Mutations in a nanobody directed at a Thalassotalea cell division inhibitor

The target was the cell division inhibitor from Thalassotalea, or possibly one domain of it: MNNLTTVSTTAKRPIHWLNVKSIQEVSQASLQYVDICKRHALDKKWVLLVNPEGEAIAALNDLPHLDKSKILKVNTTKTPVSFDNIKSALCKGNCSAVVLCNPCLKQQEIAELQKYARLGKTECVVLTNNKTIH

The starting nanobody, numbered sequentially along its chain, was: QVQLVESGGGLVQAGGSLRLSCAASRSSVTPNIMGWYRQAPGKQRELVADIFRNGRIVYADSVKGRFTIARDNAKNTAYLQMNSLKPEDTAVYYCNAVGLDNVLQILWGQGTQVTVSS

Modelled complex:
């Protein structure tokens, strides 16, 4: 019979410098943008959005009381943002948050972002439309 | 259809206290964010406080230490305790809720007047 004496520890929530979220609908992405902007509302640094979906970011225009003055948007059409550029944005200390929308990164590279986010004290959020893959 | 129902506004003397309540009626889901904004005559609506489902709170600098926001997720209700009120706090206070069922939806209350007399 199985031994069930393994003690379950109550884990405290660590500081999460990297958050990876699966987004299936435009309105879920829009909610993440609003949530991140509100979480960092009183920080003096930028909130950087990398390749936000046009429809998702456009929904924020219907929110006249959301402070959007700290939002920087970067759109690339042919050249994905490189891992080196992402590391630089996280480490420079100019941003309180960096949001990566469907980045073209390997899983190992995504896992590495936590180190750079922690070093720059910059929250990194990865929004991906991938579900469980078989 | 989800509505925000506000209560607790009124007239109070400087140094006094008021407690605002805001309930998200007819909702089976807890909003991701609940909070208050205020608008004084001739000014733009400004953030007073937000409280996130996970308990994180953001206060405007002008109210820190005087106002306390809390939420009861089981009742989908947020509360704003306003202490040490000043005439500068006079405004219409609007409840706000953001995010239902993990999608973007923005709800506003009709507003409640808070008047602080000297």
């Amino acid at each position: 019979m199985n031994n069930l004496t393994t003690v379950s520890t109550t884990a405290k929530r660590p500081i999460h410098w990297l958050n990876v979220k699966s987004i299936q609908e435009v309105s879920q992405a829009s909610l993440q943008y609003v949530d991140i902007c509100k979480r960092h509302a009183l920080d003096k640094k930028w909130v950087l959005l990398v390749n936000p979906e046009g429809e998702a970011i456009a929904a924020l225009n219907d929110l006249p009381h959301l402070d959007k003055s700290k939002i920087l948007k970067v759109n690339t059409t042919k050249t994905p943002v490189s891992f080196d550029n992402i590391k630089s944005a996280l480490c420079k200390g100019n941003c309180s948050a960096v949001v990566l929308c469907n980045p073209c990164l390997k899983q190992q590279e995504i896992a590495e972002l936590q180190k750079y986010a922690r070093l720059g004290k910059t929250e990194c959020v990865v929004l991906t439309n991938n579900k469980t893959i078989h | 259809q989800v509505q925000l129902v506000e209560s607790g506004g009124g007239l109070v003397q400087a140094g006094g206290s008021l407690r605002l309540s805001c309930a998200a009626s007819r909702s089976s889901v807890t909003p991701n964010i609940m909070g208050w904004y205020r608008q004084a005559p001739g000014k733009q609506r400004e953030l007073v406080a937000d409280i996130f489902r996970n308990g994180r709170i953001v206060y405007a600098d002008s109210v820190k230490g005087r106002f306390t926001i809390a939420r009861d997720n089981a009742k989908n209700t947020a509360y704003l305790q306003m202490n040490s009120l000043k005439p500068e706090d006079t405004a219409v206070y609007y409840c706000n809720a953001v995010g239902l069922d993990n999608v973007l939806q923005i709800l506003w209350g009709q507003g409640t007047q808070v008047t602080v007399s000297s």

All structures and outcomes described here were predicted by computation, and none was measured.

1. The first round combined Arg56Tyr/Asn102Val. Arg56 in CDR2 had rested against target Arg39 and hydrogen-bonded to its backbone, while Asn102 in CDR3 had grazed target Gln28 and Leu31. Relative to the starting design, the pair was predicted to bind far worse. Tyr56 still lay against Arg39 but made no hydrogen bond, and Val102 packed against Gln28. Giving up a polar link without a replacement may have been costly, although either mutation could have been responsible.

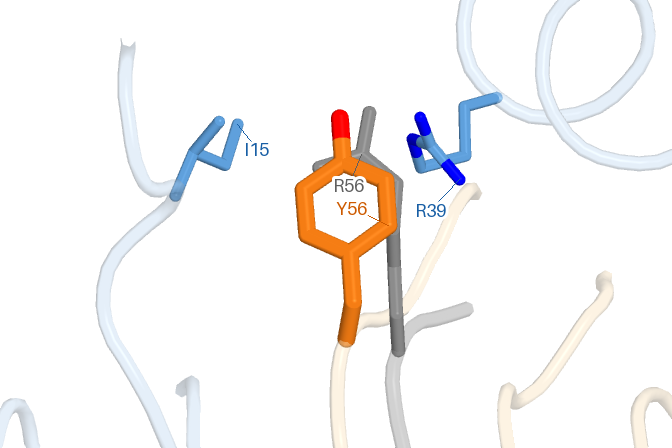
Arg56Tyr near target Ile15 and Arg39, with the old side chain in gray, the new one in orange and target residues in blue. Dashes in these pictures mark polar contacts in a single prediction; some don't hold up in repeat predictions, and the text doesn't count them.

2. Asn102Arg/Val103Thr altered neighbouring CDR3 residues, of which Asn102 had brushed target Gln28 and Leu31 and Val103 had leaned on target Ser27. The binder bearing them was predicted to engage the target much less tightly than the starting design. No reliable binding pose emerged. Threonine resembles valine in shape but replaces a methyl with a hydroxyl, which may have weakened a nonpolar contact; its effect was not separated from that of the arginine.

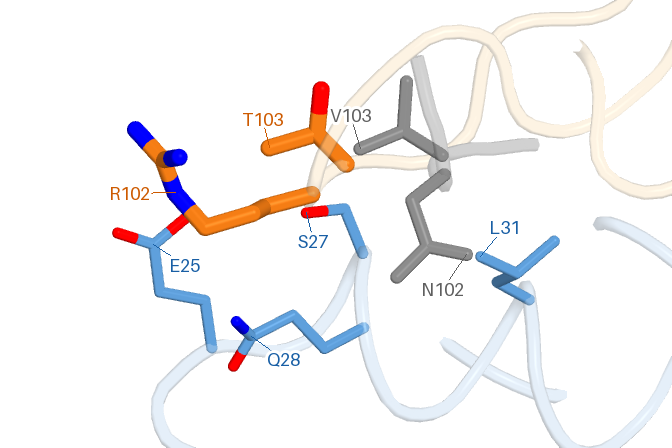
Asn102Arg/Val103Thr near target Glu25, Ser27, Gln28 and Leu31.

3. Gly99Ile added a branched side chain at a CDR3 position that had only skimmed target Leu31. The change helped predicted binding and was carried forward. Ile99 itself made no lasting contact, but the pose shifted. Binder Leu47 now met target Leu42, Val98 met target Val34, and Asn96 hydrogen-bonded to target Lys38. In exchange, Arg56 lost its bond to the Arg39 backbone, while Val103 lost its packing and Leu104 its backbone-to-backbone bond with Ser27. The benefit was probably indirect: replacing a flexible glycine may have restrained the loop in a more favorable shape.

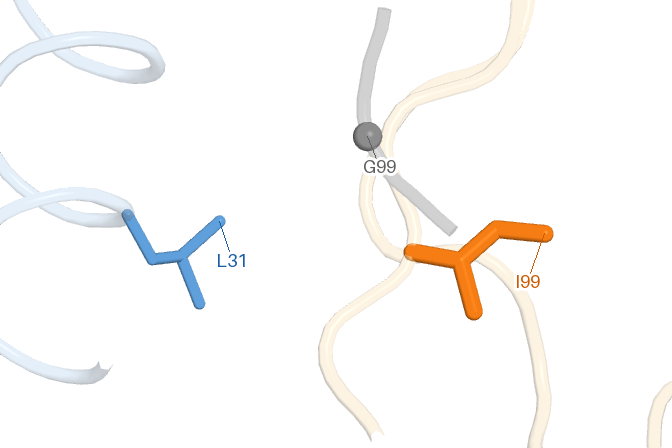
Gly99Ile near target Leu31.

4. Ile33Pro/Leu100Met replaced two residues lying against the target's helical surface: Ile33 in CDR1, on Asp35 and Lys38, and Leu100 in CDR3, on Ser27, Gln28 and Leu31. Relative to the best design so far, now the Gly99Ile variant, the pair was expected to bind far worse. The binder could not be placed with confidence. Proline restricts the backbone and methionine lacks leucine's branched shape, so either might have spoiled the fit.

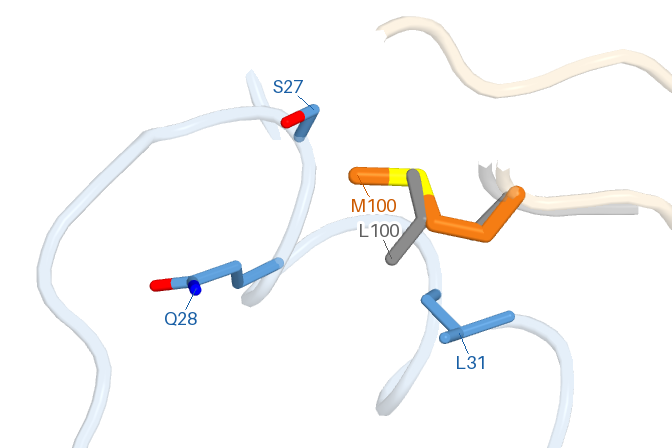
Leu100Met near target Ser27, Gln28 and Leu31.

5. In Val29Ile/Phe52Tyr, the CDR1 valine had made no consistent contact, whereas the CDR2 phenylalanine had lain across target Asp35, Lys38 and Arg39. The resulting binder was modelled as engaging the target far less tightly than the best design so far. Ile29 also stayed off the target. Tyr52 hydrogen-bonded to the side chain and backbone of Asp35 but no longer packed against Lys38, and binder Val58 parted from target Leu42. The new bonds may not have repaid the lost packing, though an internal effect of Ile29 remained possible.

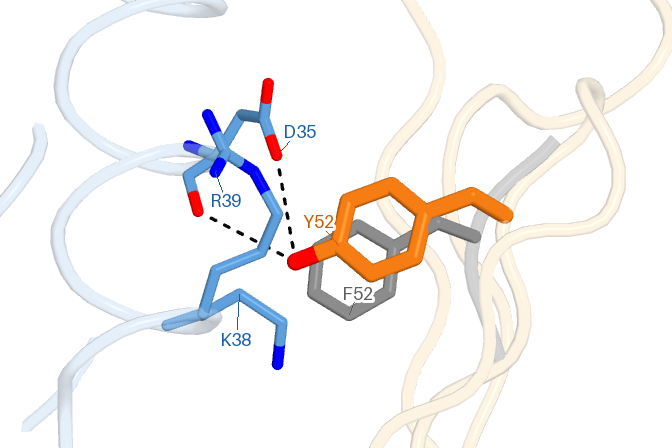
Phe52Tyr near target Asp35, Lys38 and Arg39.

6. Leu104Glu put an acid in place of a CDR3 leucine that had nestled against target Ser30 and Leu31. This single change severely hurt predicted binding, and no dependable pose was found. The likely reason was that a carboxylate, which is costly to remove from water, could not stand in for a hydrocarbon side chain beside Leu31.

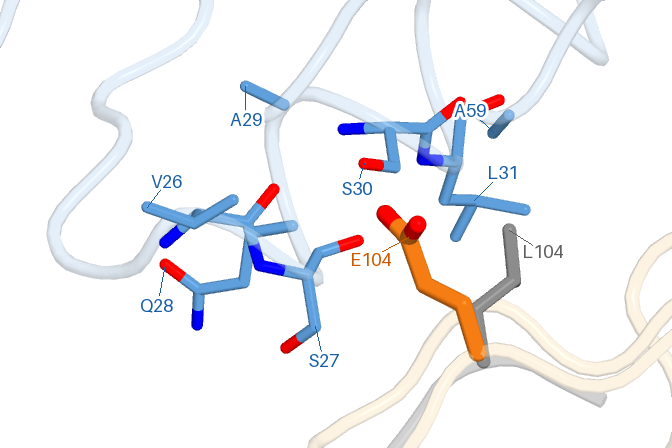
Leu104Glu, laid onto the earlier design's pose, near target residues including Ser27, Ser30, Leu31 and Ala59.

7. Thr30Ser/Leu100Pro changed a CDR1 threonine with no stable target contact and the leucine covering target Ser27, Gln28 and Leu31. Compared with the best design so far, the variant was predicted to bind far worse. Its position on the target was again uncertain. Proline was the more plausible culprit, since it would shorten a contacting side chain and constrain CDR3, but it was not tested alone.

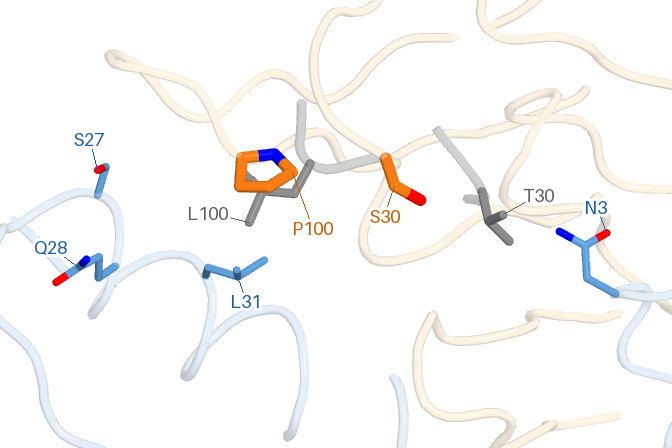
Thr30Ser/Leu100Pro near target Asn3, Ser27, Gln28 and Leu31.

8. Val58Trp enlarged a CDR2 residue that had sat against target Arg39 and Leu42. The binder bearing it was computed to hold the target much less tightly than the best design so far. The pose moved, Trp58 retained only Arg39, and binder Leu47 also lost Leu42. The indole ring was probably too bulky for the site, displacing the binder from this hydrophobic contact.

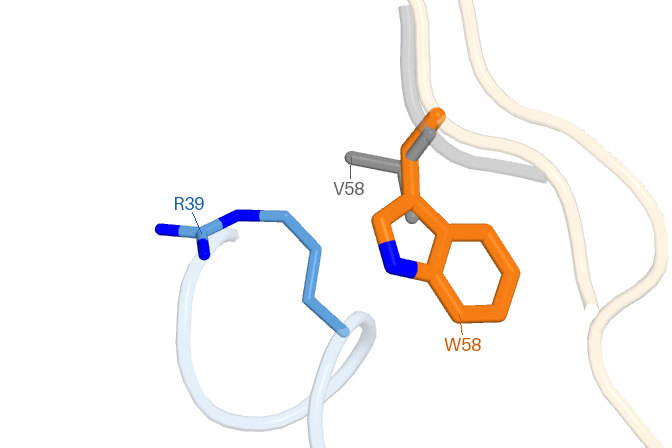
Val58Trp near target Arg39, with the old binder laid onto the new pose.

9. Ser28Asn/Asp50Trp replaced a CDR1 serine without regular target contact and the CDR2 aspartate that had formed a salt bridge with target Lys38. The change greatly hurt predicted binding. Asn28 made no lasting contact either, while the binder adopted a different pose, with Trp50 against target Lys45 and Trp46. Although the two mutations were not separated, this suggested that the charge pair with Lys38 had helped fix the binder's orientation.

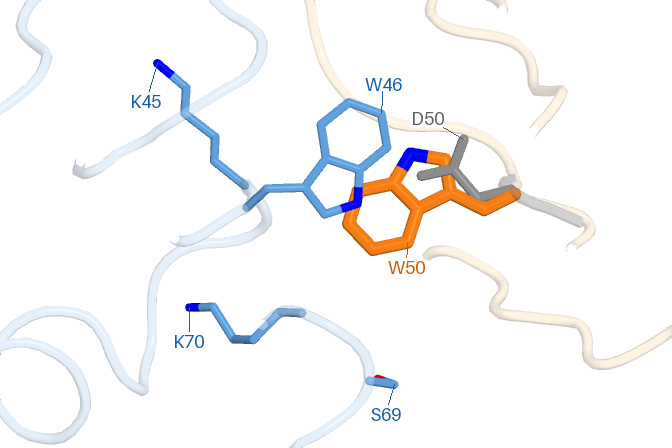
Ser28Asn/Asp50Trp, shown at position 50 near target Lys45, Trp46, Ser69 and Lys70, with the old binder laid onto the new pose.

10. Ile33Pro/Leu100Tyr returned to the isoleucine on target Asp35 and Lys38 and the leucine on target Ser27, Gln28 and Leu31. Relative to the best design so far, predicted binding was far worse. In a shifted pose, Pro33 reached only Lys38, and Tyr100 hydrogen-bonded to Ser27 and kept Leu31 but lost Gln28. Binder Asn32 left Leu31, and Phe52 left Asp35. One new hydrogen bond apparently could not offset the thinner packing. Because Pro33 was also present in round 4, it could have accounted for both losses.

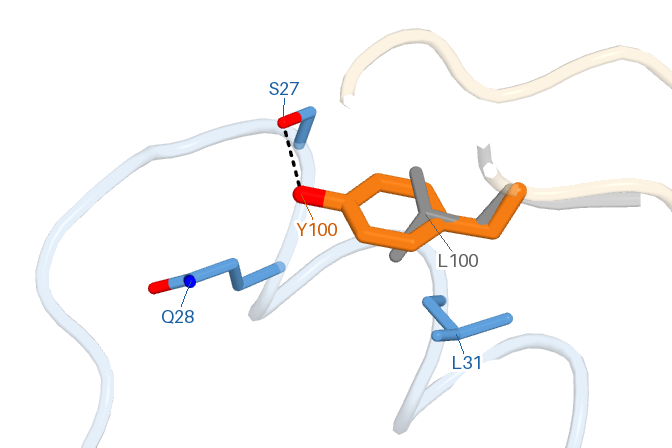
Leu100Tyr near target Ser27, Gln28 and Leu31.

11. Asn54Asp/Asn102Arg introduced an acid in CDR2, where Asn54 had made no steady contact, and a base in CDR3, where Asn102 now just brushed target Ser27. This binder was predicted to engage the target more tightly than the best design so far, and both mutations were kept. Asp54 formed a salt bridge with target Arg39, and binder Arg56 gained one with target Glu123, while Arg102 remained at the fringe of Ser27. The new charge pairs offered the likeliest explanation, though neither mutation was isolated. Arg102 was evidently acceptable here, so the loss in round 2 may have reflected Thr103 or the earlier loop with Gly99.

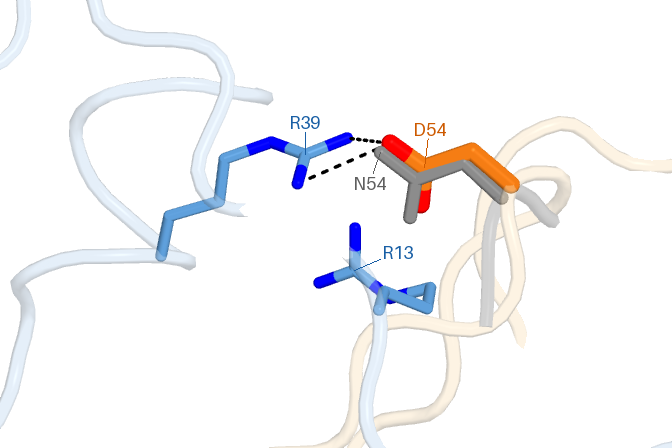
Asn54Asp near target Arg13 and Arg39.

12. Ile57Gln/Tyr59Met changed two CDR2 residues, the first without consistent target contact and the second lightly touching target Leu42. The change was roughly neutral for predicted binding and was not kept. Gln57 stayed clear of the target and Met59 still grazed Leu42. The bridge from Asp54 to Arg39 disappeared, as did the contact of binder Trp108 with target Pro64. The contacts did not explain why these losses cost so little.

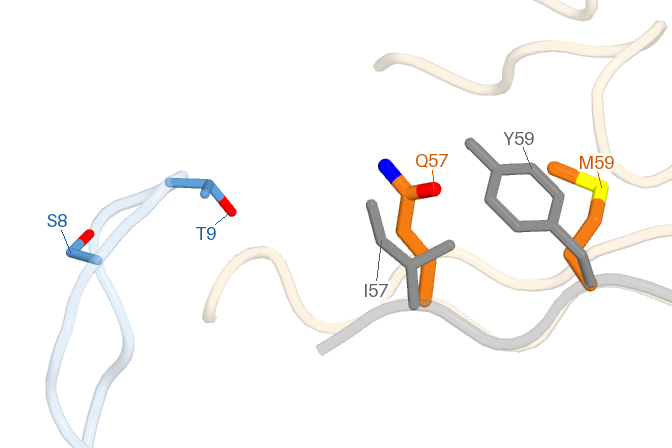
Ile57Gln/Tyr59Met near target Ser8 and Thr9.

13. Arg53Leu/Arg56Glu removed two positive charges from CDR2. Arg53 had no lasting target contact; Arg56 had paired with target Glu123 but also pressed against the like-charged target Arg39. Relative to the best design so far, the pair was predicted to bind better, and it was carried forward. Glu56 formed a salt bridge with Arg39, while Leu53 stayed off the target. Turning repulsion into attraction probably outweighed the loss of Glu123, though removing the charge of Arg53 may also have helped.

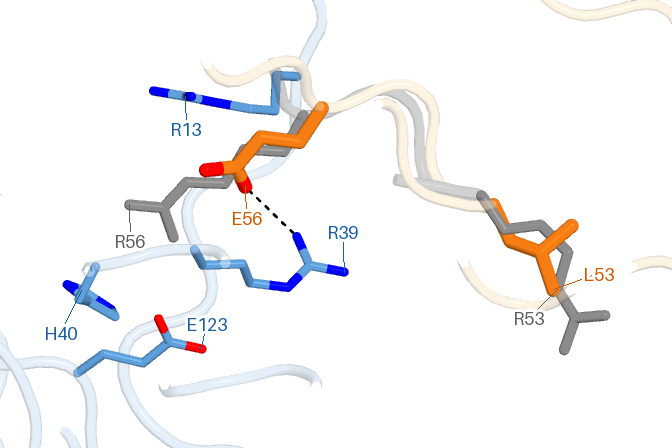
Arg53Leu/Arg56Glu near target Arg13, Arg39, His40 and Glu123.

14. Gln105Leu replaced a CDR3 residue that had not been regularly touching the target. The binder bearing it was expected to engage the target about as tightly as the best design so far, and it was set aside. Leu105 likewise made no steady contact. Binder Ile106 gained packing against target Asp62, and Arg102 lost a backbone hydrogen bond to target Ser27, small adjustments that may have cancelled out.

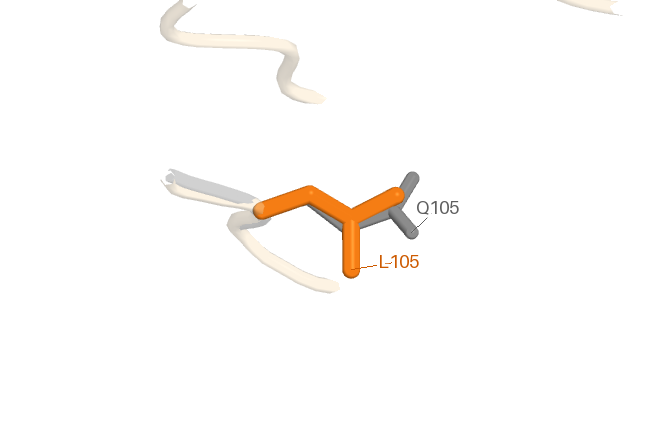
Gln105Leu, with no target residue close enough to be drawn.

15. Val58Ile/Val103Ile each added one carbon, to a CDR2 valine seated on target Arg39 and Leu42 and to a CDR3 valine by now only skimming target Ser27. The change was approximately neutral for predicted binding and was not adopted. Both isoleucines reproduced the earlier contacts. Position 58 thus seemed to have room for a slightly larger aliphatic residue, in contrast to tryptophan.

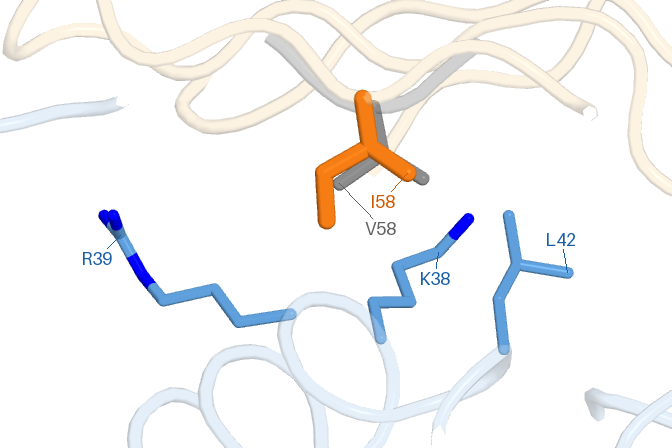
Val58Ile near target Lys38, Arg39 and Leu42.

The best design overall came from round 13 and carried Arg53Leu/Asn54Asp/Arg56Glu/Gly99Ile/Asn102Arg. It was predicted to bind far better than the starting nanobody, with a confidently modelled interface.

Its sequence was: QVQLVESGGGLVQAGGSLRLSCAASRSSVTPNIMGWYRQAPGKQRELVADIFLDGEIVYADSVKGRFTIARDNAKNTAYLQMNSLKPEDTAVYYCNAVILDRVLQILWGQGTQVTVSS

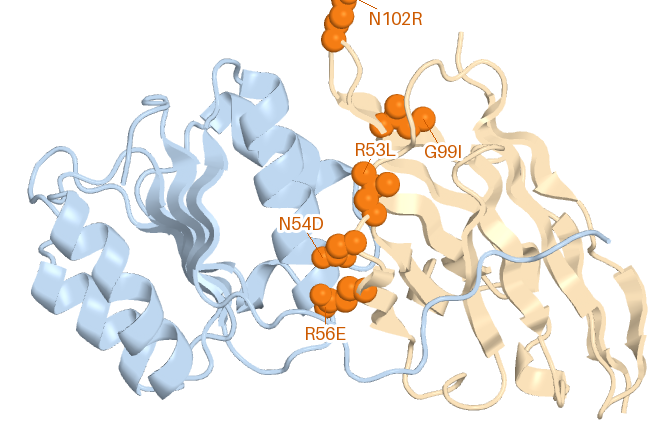
The whole final complex, with the target in pale blue, the binder in pale orange and side chains that differ from the start as orange spheres.

The predictions favored a binder that met the target's basic residues with acids. Binder Asp50 paired with target Lys38, supported by hydrogen bonds from Tyr37 and Asn96, while Asp54 and Glu56 both paired with target Arg39. Nonpolar side chains surrounded these bridges: Ile33 and Phe52 lay on target Asp35 and Lys38, and Leu47 and a modest aliphatic residue at position 58, valine or isoleucine, covered target Leu42.

Along the rest of the helical surface, the predictions favored hydrophobic CDR3 residues, with Leu100 and Leu104 on target Leu31 and Val98 on target Val34. Binder Ile106 and Trp108 extended the interface to Leu63 and Pro64 in a target loop. Isoleucine was preferred to glycine at position 99, apparently for loop shape, while positions 57, 59 and 105 tolerated the substitutions tried.

The clearest things to avoid, in predicted terms, were an acid at binder position 104 and a bulky ring at 58. Paired mutations also argued, less conclusively, against removing Asp50, keeping a positive charge beside target Arg39, placing proline at 33, replacing Leu100, or trading the packing of Phe52 for extra hydrogen bonds.